A nanobody against a DUF4440 domain-containing protein

The target is a DUF4440 domain-containing protein: MQAAVDGEMRLLDPEVRASPDRVLELLDPEFTEIGASGRWWDVESILTVTSGGSISPESPVKVSDMSGAVLAPGIVHLTYFADNQGRRVWRSSLWRSTETGWRLYFHQGTSAG

The starting binder is a nanobody of 125 residues: QVQLQESGGGLVQAGGSLRLSCTTSGFDIDDYILSWFRQAPGEEREFVGAIIASRGSTYYADSVKGRFTISRDNAKNTFYLQMNSLKTEDTAVYYCAAHRIPLFEQGPDDPEAYWGQGTQVTVSS

The predicted pose of the binder on its target:
């Protein structure tokens, strides 16, 4: 439980997000995400650039209503509400334990308007 | 101010080689994924390959694996695309880009990348 929550909070930390190595170390090789726009991502597609513009580290994300469940040994489901500069998204993550530590296997965001 | 500028494009015969350069300024390249993309006339922009600058790990599209190599030069804020065994289907405008991982996407307008202006590569038979 706590290892998955700690991993999620690290992936929400602007300093960690600014380092591709630190982010990739927390991702499962089979990681996928459905973004709040409905777009699918995997490890390969996060290496692809899909739009132009400026990239900058985001402010700390405000997290509330964090809930976790151990679905099976080494599998944790997290849900929480995230507010990043007024962008509000319900988020769901599946973390799994591996030989090298806990990894984010799946993430989905749903816009809360 | 963040800038990326490609150079090294040109005309080359099939089977030949070219090396493209991307010179960067205004950011620490160790904080970014550095990528090459290409766009042929009438086609969508296509991923070619990427390097994680801080650790040197590289990733390539299947269509270029074994022929193209991405490298970097820390002393010059420059990364390269070495293209060998070129084919006519490699003809395209090549772009370099720098981006962070677009994890935990928040909507369709999330900013993702800085782009160069492109350099033309033409492979003749």
């Amino acid at each position: 439980m706590q290892a998955a929550v700690d991993g999620e909070m690290r992936l929400l930390d602007p300093e960690v997000r600014a380092s591709p190595d630190r982010v990739l170390e927390l991702l499962d090789p089979e990681f996928t995400e459905i973004g709040a726009s409905g777009r699918w991502w995997d490890v390969e597609s996060i290496l692809t650039v899909t739009s132009g513009g400026s990239i900058s580290p985001e402010s700390p994300v405000k997290v509330s209503d964090m809930s976790g469940a151990v679905l099976a040994p080494g599998i944790v489901h997290l849900t929480y509400f995230a507010d990043n500069q007024g962008r509000r998204v319900w988020r769901s993550s599946l973390w799994r334990s591996t030989e090298t530590g806990w990894r984010l296997y799946f993430h989905q965001g749903t816009s809360a308007g | 101010q963040v800038q990326l500028q490609e150079s090294g494009g040109g005309l080359v015969q099939a089977g030949g080689s070219l090396r493209l350069s991307c010179t960067t300024s205004g950011f620490d390249i160790d904080d970014y994924i550095l990528s090459w993309f290409r766009q042929a006339p009438g086609e969508e922009r296509e991923f070619v390959g990427a390097i994680i600058a801080s650790r040197g790990s590289t990733y390539y599209a299947d269509s270029v694996k074994g022929r193209f190599t991405i490298s970097r030069d820390n002393a010059k804020n420059t990364f390269y695309l070495q293209m060998n065994s070129l084919k006519t289907e490699d003809t395209a405008v090549y772009y370099c880009a720098a981006h962070r991982i677009p994890l935990f996407e928040q909507g369709p307008d999330d900013p993702e990348a800085y782009w160069g202006q492109g350099t033309q590569v033409t492979v003749s038979s």

Numbering is sequential along each chain, with no antibody scheme. The structures and binding effects here all come from computation, not from experiment.

The site spans target helices, strands and connecting loops. From the binder's CDR3, Leu103 and Phe104 reach a largely hydrophobic pocket lined by target Leu11, Leu12, Phe31 and Leu104, while binder Glu105 hydrogen-bonds to the target's Ala36–Ser37 loop. CDR1 and CDR2 cover a helical surface around target Pro20, Asp21 and Leu47. Each mutant is built on, and compared with, the best design so far, which I call the baseline.

Put simply, p.Phe104Val with p.Glu112Leu is predicted to make this binder stick far less tightly. Binder Glu112 only grazes the target, whereas Phe104 sits against target Leu11, Leu12 and His107. The mutant has no reliable pose, but I suspect valine is too small for that pocket.

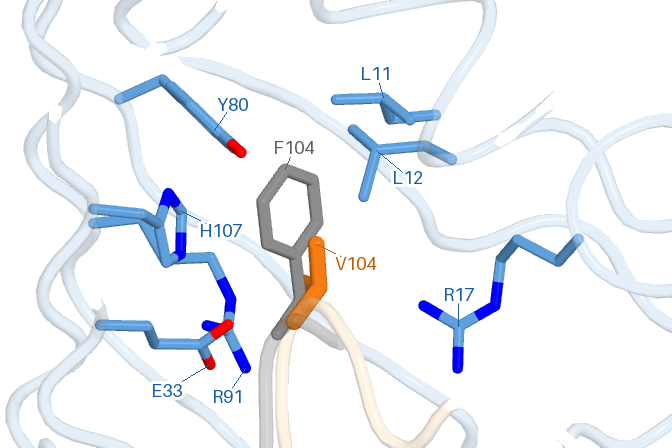
The p.Phe104Val replacement, old side chain gray and new orange, with target residues including Leu11, Leu12 and His107 in blue. The close-ups each come from a single predicted structure, whose polar contacts are dashed; a bond that most other predictions lack is treated as absent in the text.

With p.Pro102Arg and p.Phe104Tyr, the modelled binder appears to bind more tightly. Arg102 keeps proline's packing against target Trp41 and Ile46 and adds hydrogen bonds to the backbone of Ile46 and Thr50. Tyr104 retains the ring's contacts and hydrogen-bonds to target Glu8, a natural partner for a hydroxyl. Either could help, and both enter the baseline.

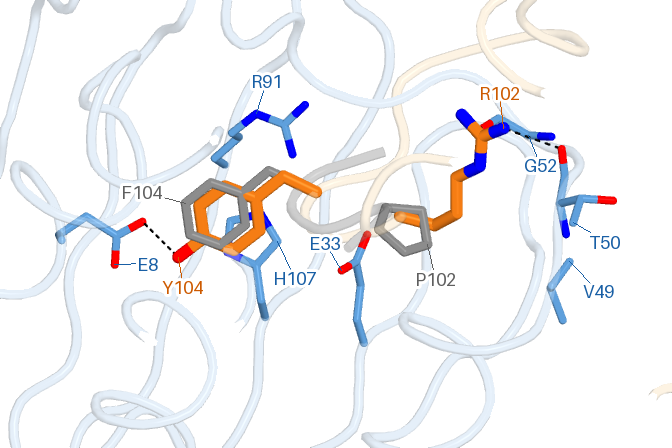
The p.Phe104Tyr and p.Pro102Arg replacements, with target Glu8, Thr50 and His107.

The p.Ser54Tyr, p.Glu105Gln form is predicted to grip far less tightly. In the baseline, binder Ser54 hydrogen-bonds to target Asp21, and Glu105 to target Ala36 and Ser37. Tyrosine may crowd the first site, or a neutral amide may serve the second poorly; without a dependable pose I cannot say.

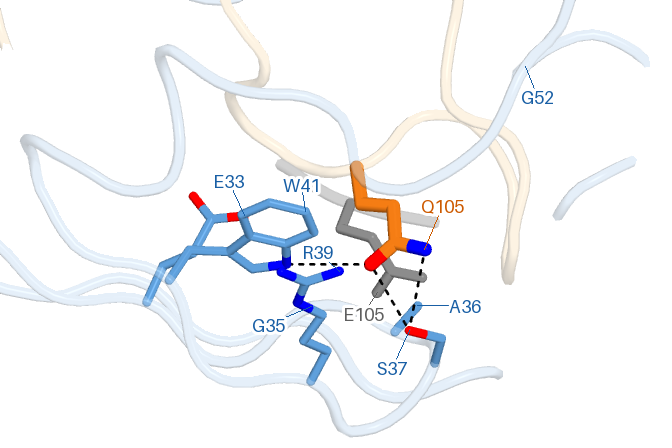
The p.Glu105Gln replacement, with target Ala36, Ser37 and Trp41.

Honestly, the p.Tyr59Ser, p.Tyr104Gln mutant looks like a large step backward in predicted binding. It removes one ring from target Leu47 and another from the pocket, and no convincing complex emerges. Glutamine can hydrogen-bond, but probably cannot supply tyrosine's broad packing face.

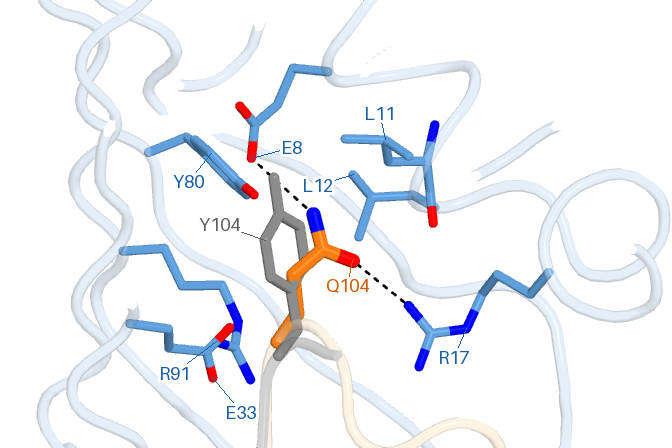
The p.Tyr104Gln replacement, with target Glu8, Leu11 and Leu12.

Predicted consequence of p.Arg100Tyr with p.Tyr104Leu: greatly weakened binding. The binder gives up the charge that pairs with target Glu58, along with the pocket ring, and its placement becomes uncertain. Hydrophobicity alone may be insufficient at binder position 104, though the other replacement clouds that reading.

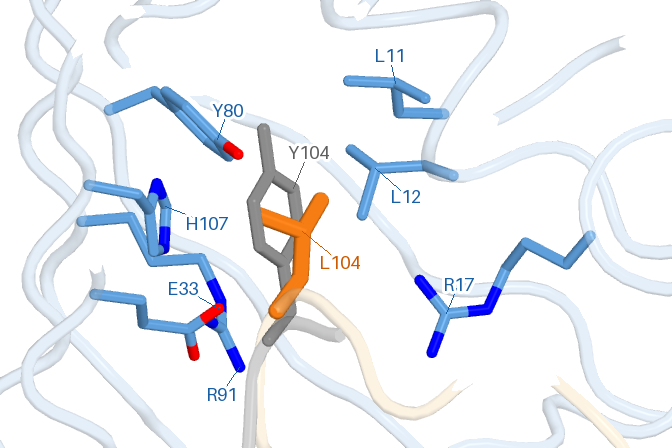
The p.Tyr104Leu replacement, with target Leu11, Leu12 and Arg91.

Put simply, p.Ile101Leu with p.Gln106Met is expected to make the binder stick less tightly. Leu101 keeps similar helix packing but loses a backbone hydrogen bond to target Ser54. As the pose shifts, Met106 lies against target Leu12 and Val61, without glutamine's hydrogen bonds to Gly53, Ser54 and Asn84. The new packing may not repay those losses.

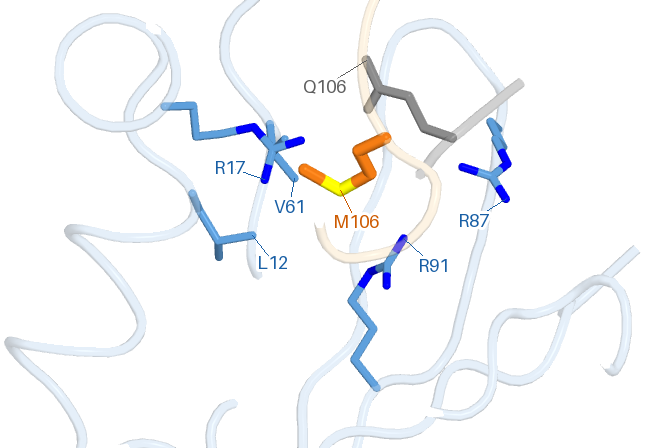
The p.Gln106Met replacement, old binder overlaid on the new pose, with target Leu12, Arg17 and Val61.

With p.Glu105Trp, the modelled binder appears to bind far less tightly. This lone replacement shows that the position matters, although it yields no trustworthy pose. Glutamate's carboxylate suits the hydrogen-bond donors of target Ala36 and Ser37, and a bulky indole presumably cannot take its place.

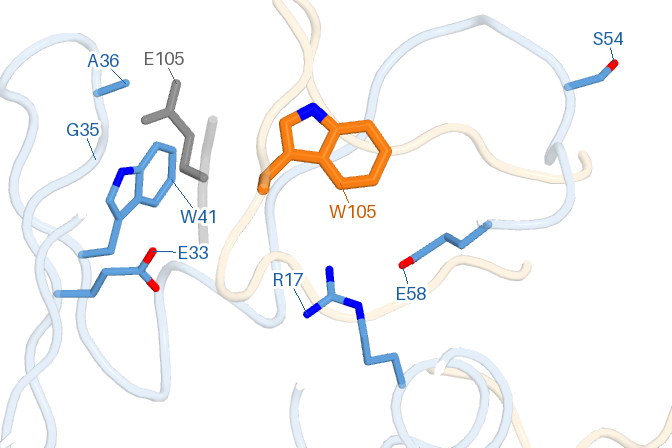
The p.Glu105Trp replacement, with target Gly35, Ala36 and Trp41.

The p.His99Thr, p.Ile101Trp form is computed to grip far less tightly. Binder His99 ordinarily rests on target Thr48 and Thr50, and Ile101 fits among target Pro20, Val23, Ile46 and Leu47. Tryptophan may overfill that space, but the mutant cannot be placed well enough to tell.

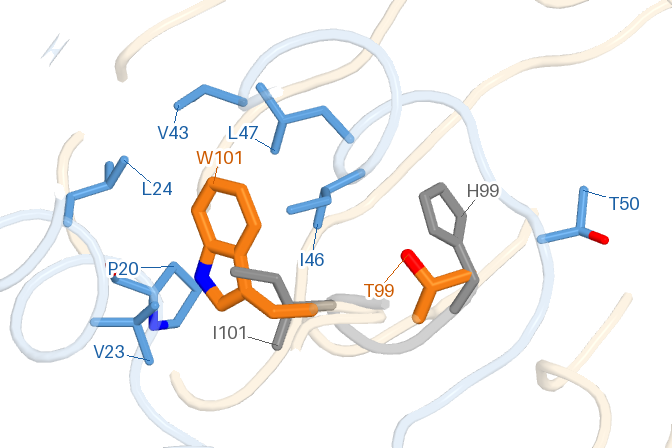
The p.Ile101Trp and p.His99Thr replacements, with target Pro20, Ile46 and Thr50.

Honestly, the p.Gln106His mutant looks like a step backward in the predictions. Glutamine hydrogen-bonds to target Gly53, Ser54 and Asn84, whereas histidine finds no lasting contact. Binder Pro111 and Tyr114 pick up target Ile55, apparently without compensating. Glutamine's flexible, neutral amide may simply suit this edge better.

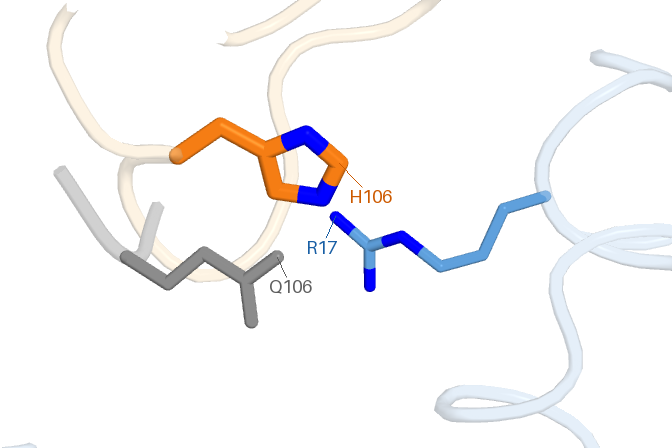
The p.Gln106His replacement, old binder overlaid on the new pose, with target Arg17.

Computed consequence of p.Tyr104Asn with p.Pro108Ile: much weaker binding. No credible pose remains. Asparagine seems too short and polar to replace the ring against target Leu11 and Leu12, and losing proline may disturb the binder's backbone hydrogen bond with target Gly53.

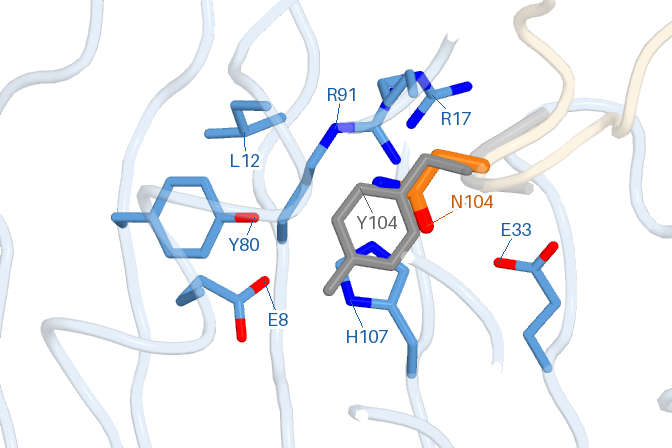
The p.Tyr104Asn replacement, with target Glu8, Leu12 and His107.

Put simply, p.Arg102Leu with p.Leu103Ala is predicted to make the binder stick far less tightly. Leucine cannot reproduce arginine's side-chain hydrogen bond to the target Thr50 backbone, and alanine probably leaves a gap beside target Leu11 and Phe31. With the mutant's position unresolved, both explanations stay open.

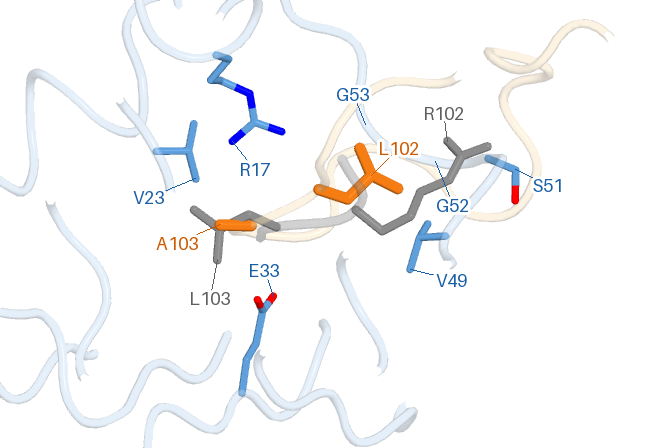
The p.Arg102Leu and p.Leu103Ala replacements, with target Arg17, Val23 and Val49.

With p.Ile101Trp and p.Asp109Leu, the modelled binder appears to bind much less tightly. Baseline Asp109 touches target Ser51 and hydrogen-bonds to the Gly52 backbone. Again a Trp101 mutant finds no settled pose, which suggests crowding between the target helices, although tryptophan has had a companion each time.

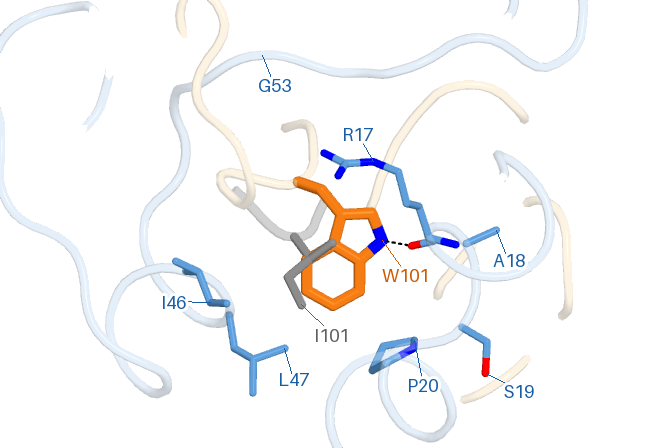
The p.Ile101Trp replacement, with target Pro20, Ile46 and Leu47.

The p.His99Thr, p.Glu105Ala form is expected to grip far less tightly. Its geometry is uncertain, but alanine has no side-chain acceptor for target Ala36 and Ser37, and threonine may fall short of histidine's contacts with target Thr48 and Thr50.

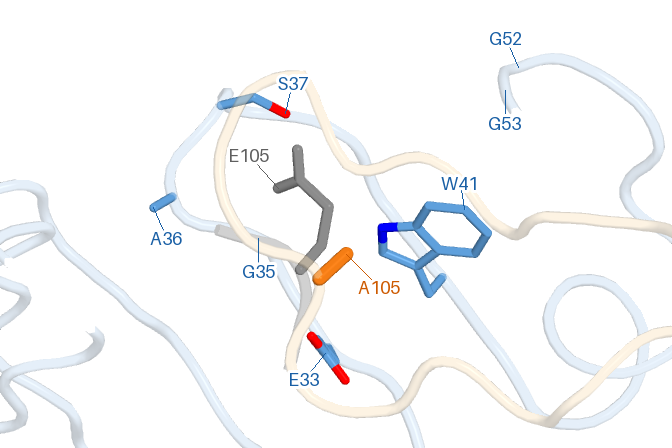
The p.Glu105Ala replacement, with target Gly35, Ala36 and Ser37.

Honestly, the p.Leu103Glu, p.Glu105Arg mutant looks like a major predicted setback. It gives no reliable complex. In the baseline arrangement, it would put a carboxylate against hydrophobic target Leu11 and Phe31, and a cation against the donors of Ala36 and Ser37. Both seem poor matches.

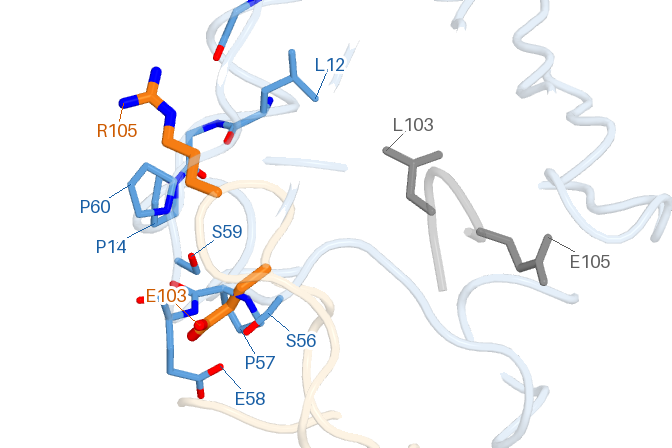
The p.Glu105Arg and p.Leu103Glu replacements, mutant overlaid on the earlier pose, with target Leu12, Asp13 and Glu58.

Predicted consequence of p.Asp31Tyr with p.Asp109Pro: strengthened binding. Tyr31 lies against target Ala18, which aspartate hardly reaches. Pro109 gives up target Ser51 and Gly52 and only brushes Ser56, though it might stiffen CDR3. The pose shifts: binder Ile52 gains target Leu24, Leu103 gains Leu27, and Tyr104 hydrogen-bonds to His107, while binder Arg100 loses its salt bridge to target Glu58. The benefit may come from this resettling, and both replacements join the baseline.

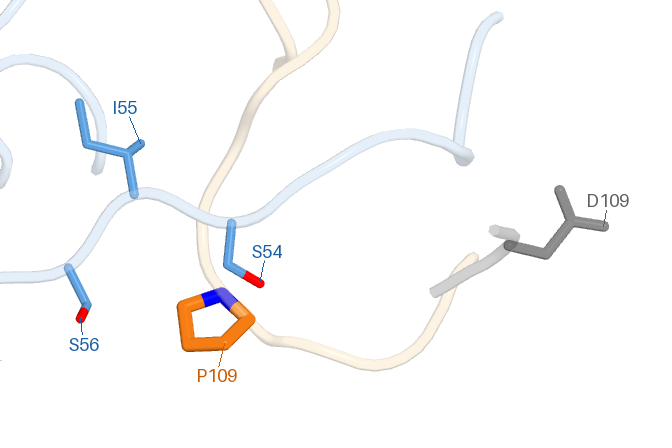
The p.Asp109Pro replacement, old binder overlaid on the new pose, with target Ser54, Ile55 and Ser56.

Put simply, p.His99Gln with p.Gln106Asp is computed to make the binder stick far less tightly. Gln99 preserves histidine's contacts with target Leu47 and Thr50. Asp106 trades a backbone hydrogen bond to target Arg17 for contacts including a salt bridge with Arg91. The binder also moves, separating its Tyr31 from target Ala18 and its Ile52 from Pro20, and breaking Tyr104's hydrogen bond to target His107. Those losses may outweigh the new charge pair.

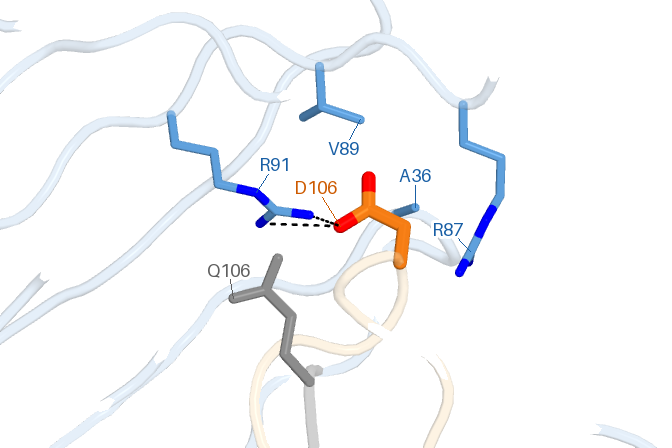
The p.Gln106Asp replacement, old binder overlaid on the new pose, with target Ala36, Arg87 and Arg91.

With p.Arg102Pro and p.Tyr104Phe, which restore the starting residues, the modelled binder appears to bind far less tightly. Arg102 only skims the target in this baseline, and proline rests on target Ile46. Phenylalanine still fills the pocket but loses the hydrogen bonds to target Glu8 and His107. That points toward the hydroxyl, although the paired reversal cannot isolate it.

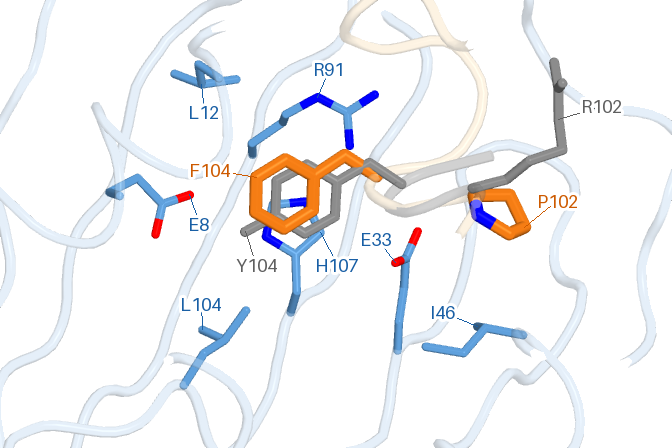
The p.Tyr104Phe and p.Arg102Pro replacements, with target Glu8, Ile46 and His107.

The p.Arg55Asn form is predicted to grip more tightly. Arginine's salt bridge with target Asp21 gives way to a glancing contact, while binder Tyr59 gains target Leu24 and binder Gln106 gains target Ile55. A shorter side chain may let its neighbours settle, but the local contacts do not explain the gain. The replacement is kept.

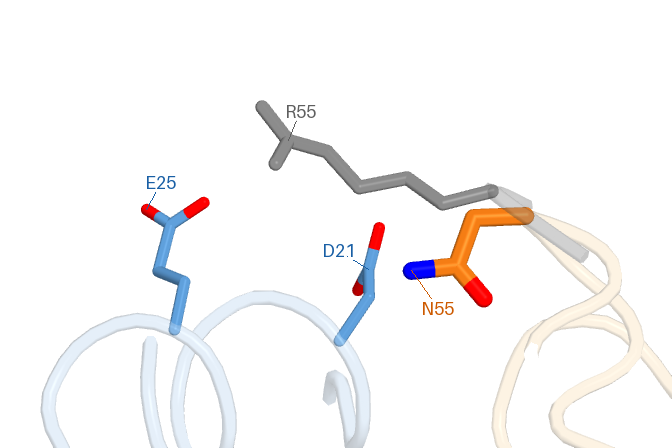
The p.Arg55Asn replacement, with target Asp21 and Glu25.

The best design overall carries p.Asp31Tyr, p.Arg55Asn, p.Pro102Arg, p.Phe104Tyr and p.Asp109Pro. It is predicted to be far better than the start, with a confidently modelled interface.

Its sequence is: QVQLQESGGGLVQAGGSLRLSCTTSGFDIDYYILSWFRQAPGEEREFVGAIIASNGSTYYADSVKGRFTISRDNAKNTFYLQMNSLKTEDTAVYYCAAHRIRLYEQGPPDPEAYWGQGTQVTVSS

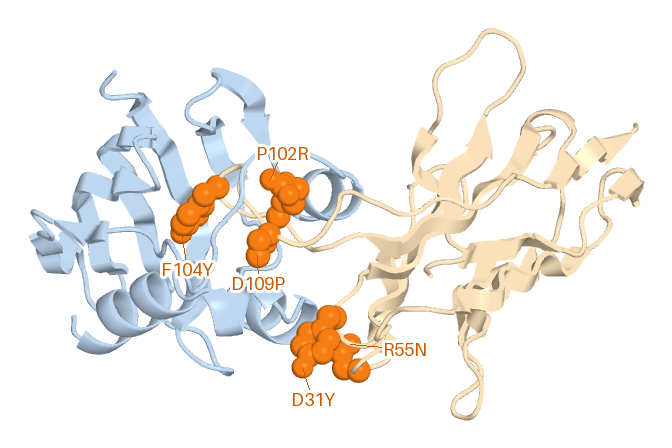
The whole final complex, target pale blue and binder pale orange, with side chains that differ from the start as orange spheres.

For this target, the predictions favor a CDR3 that combines fitted hydrophobic packing with well-placed hydrogen bonds. They favor isoleucine at binder position 101 against the helices, leucine at 103 beside target Leu11 and Phe31, and tyrosine at 104, filling the pocket and reaching target Glu8 and His107. Glutamate at 105 suits the target's Ala36–Ser37 loop, and glutamine is preferred at 106; these two preferences have support from single replacements, while the others rest on pairs.

Around that core, the favored binder has His99 and Arg102 hydrogen-bonding to target backbone between Leu47 and Gly53, with Pro109 against target Ser56. Its Tyr31, Ile33, Ile52 and Tyr59 offer nonpolar surface to the helices, and neutral asparagine is preferred to arginine at 55.

The predictions argue against nonaromatic residues at binder position 104, tryptophan at 101, a small or charged residue at 103, and losing the carboxylate at 105. Nor do they reward salt bridges for their own sake: designs here can improve while losing one and worsen while gaining one.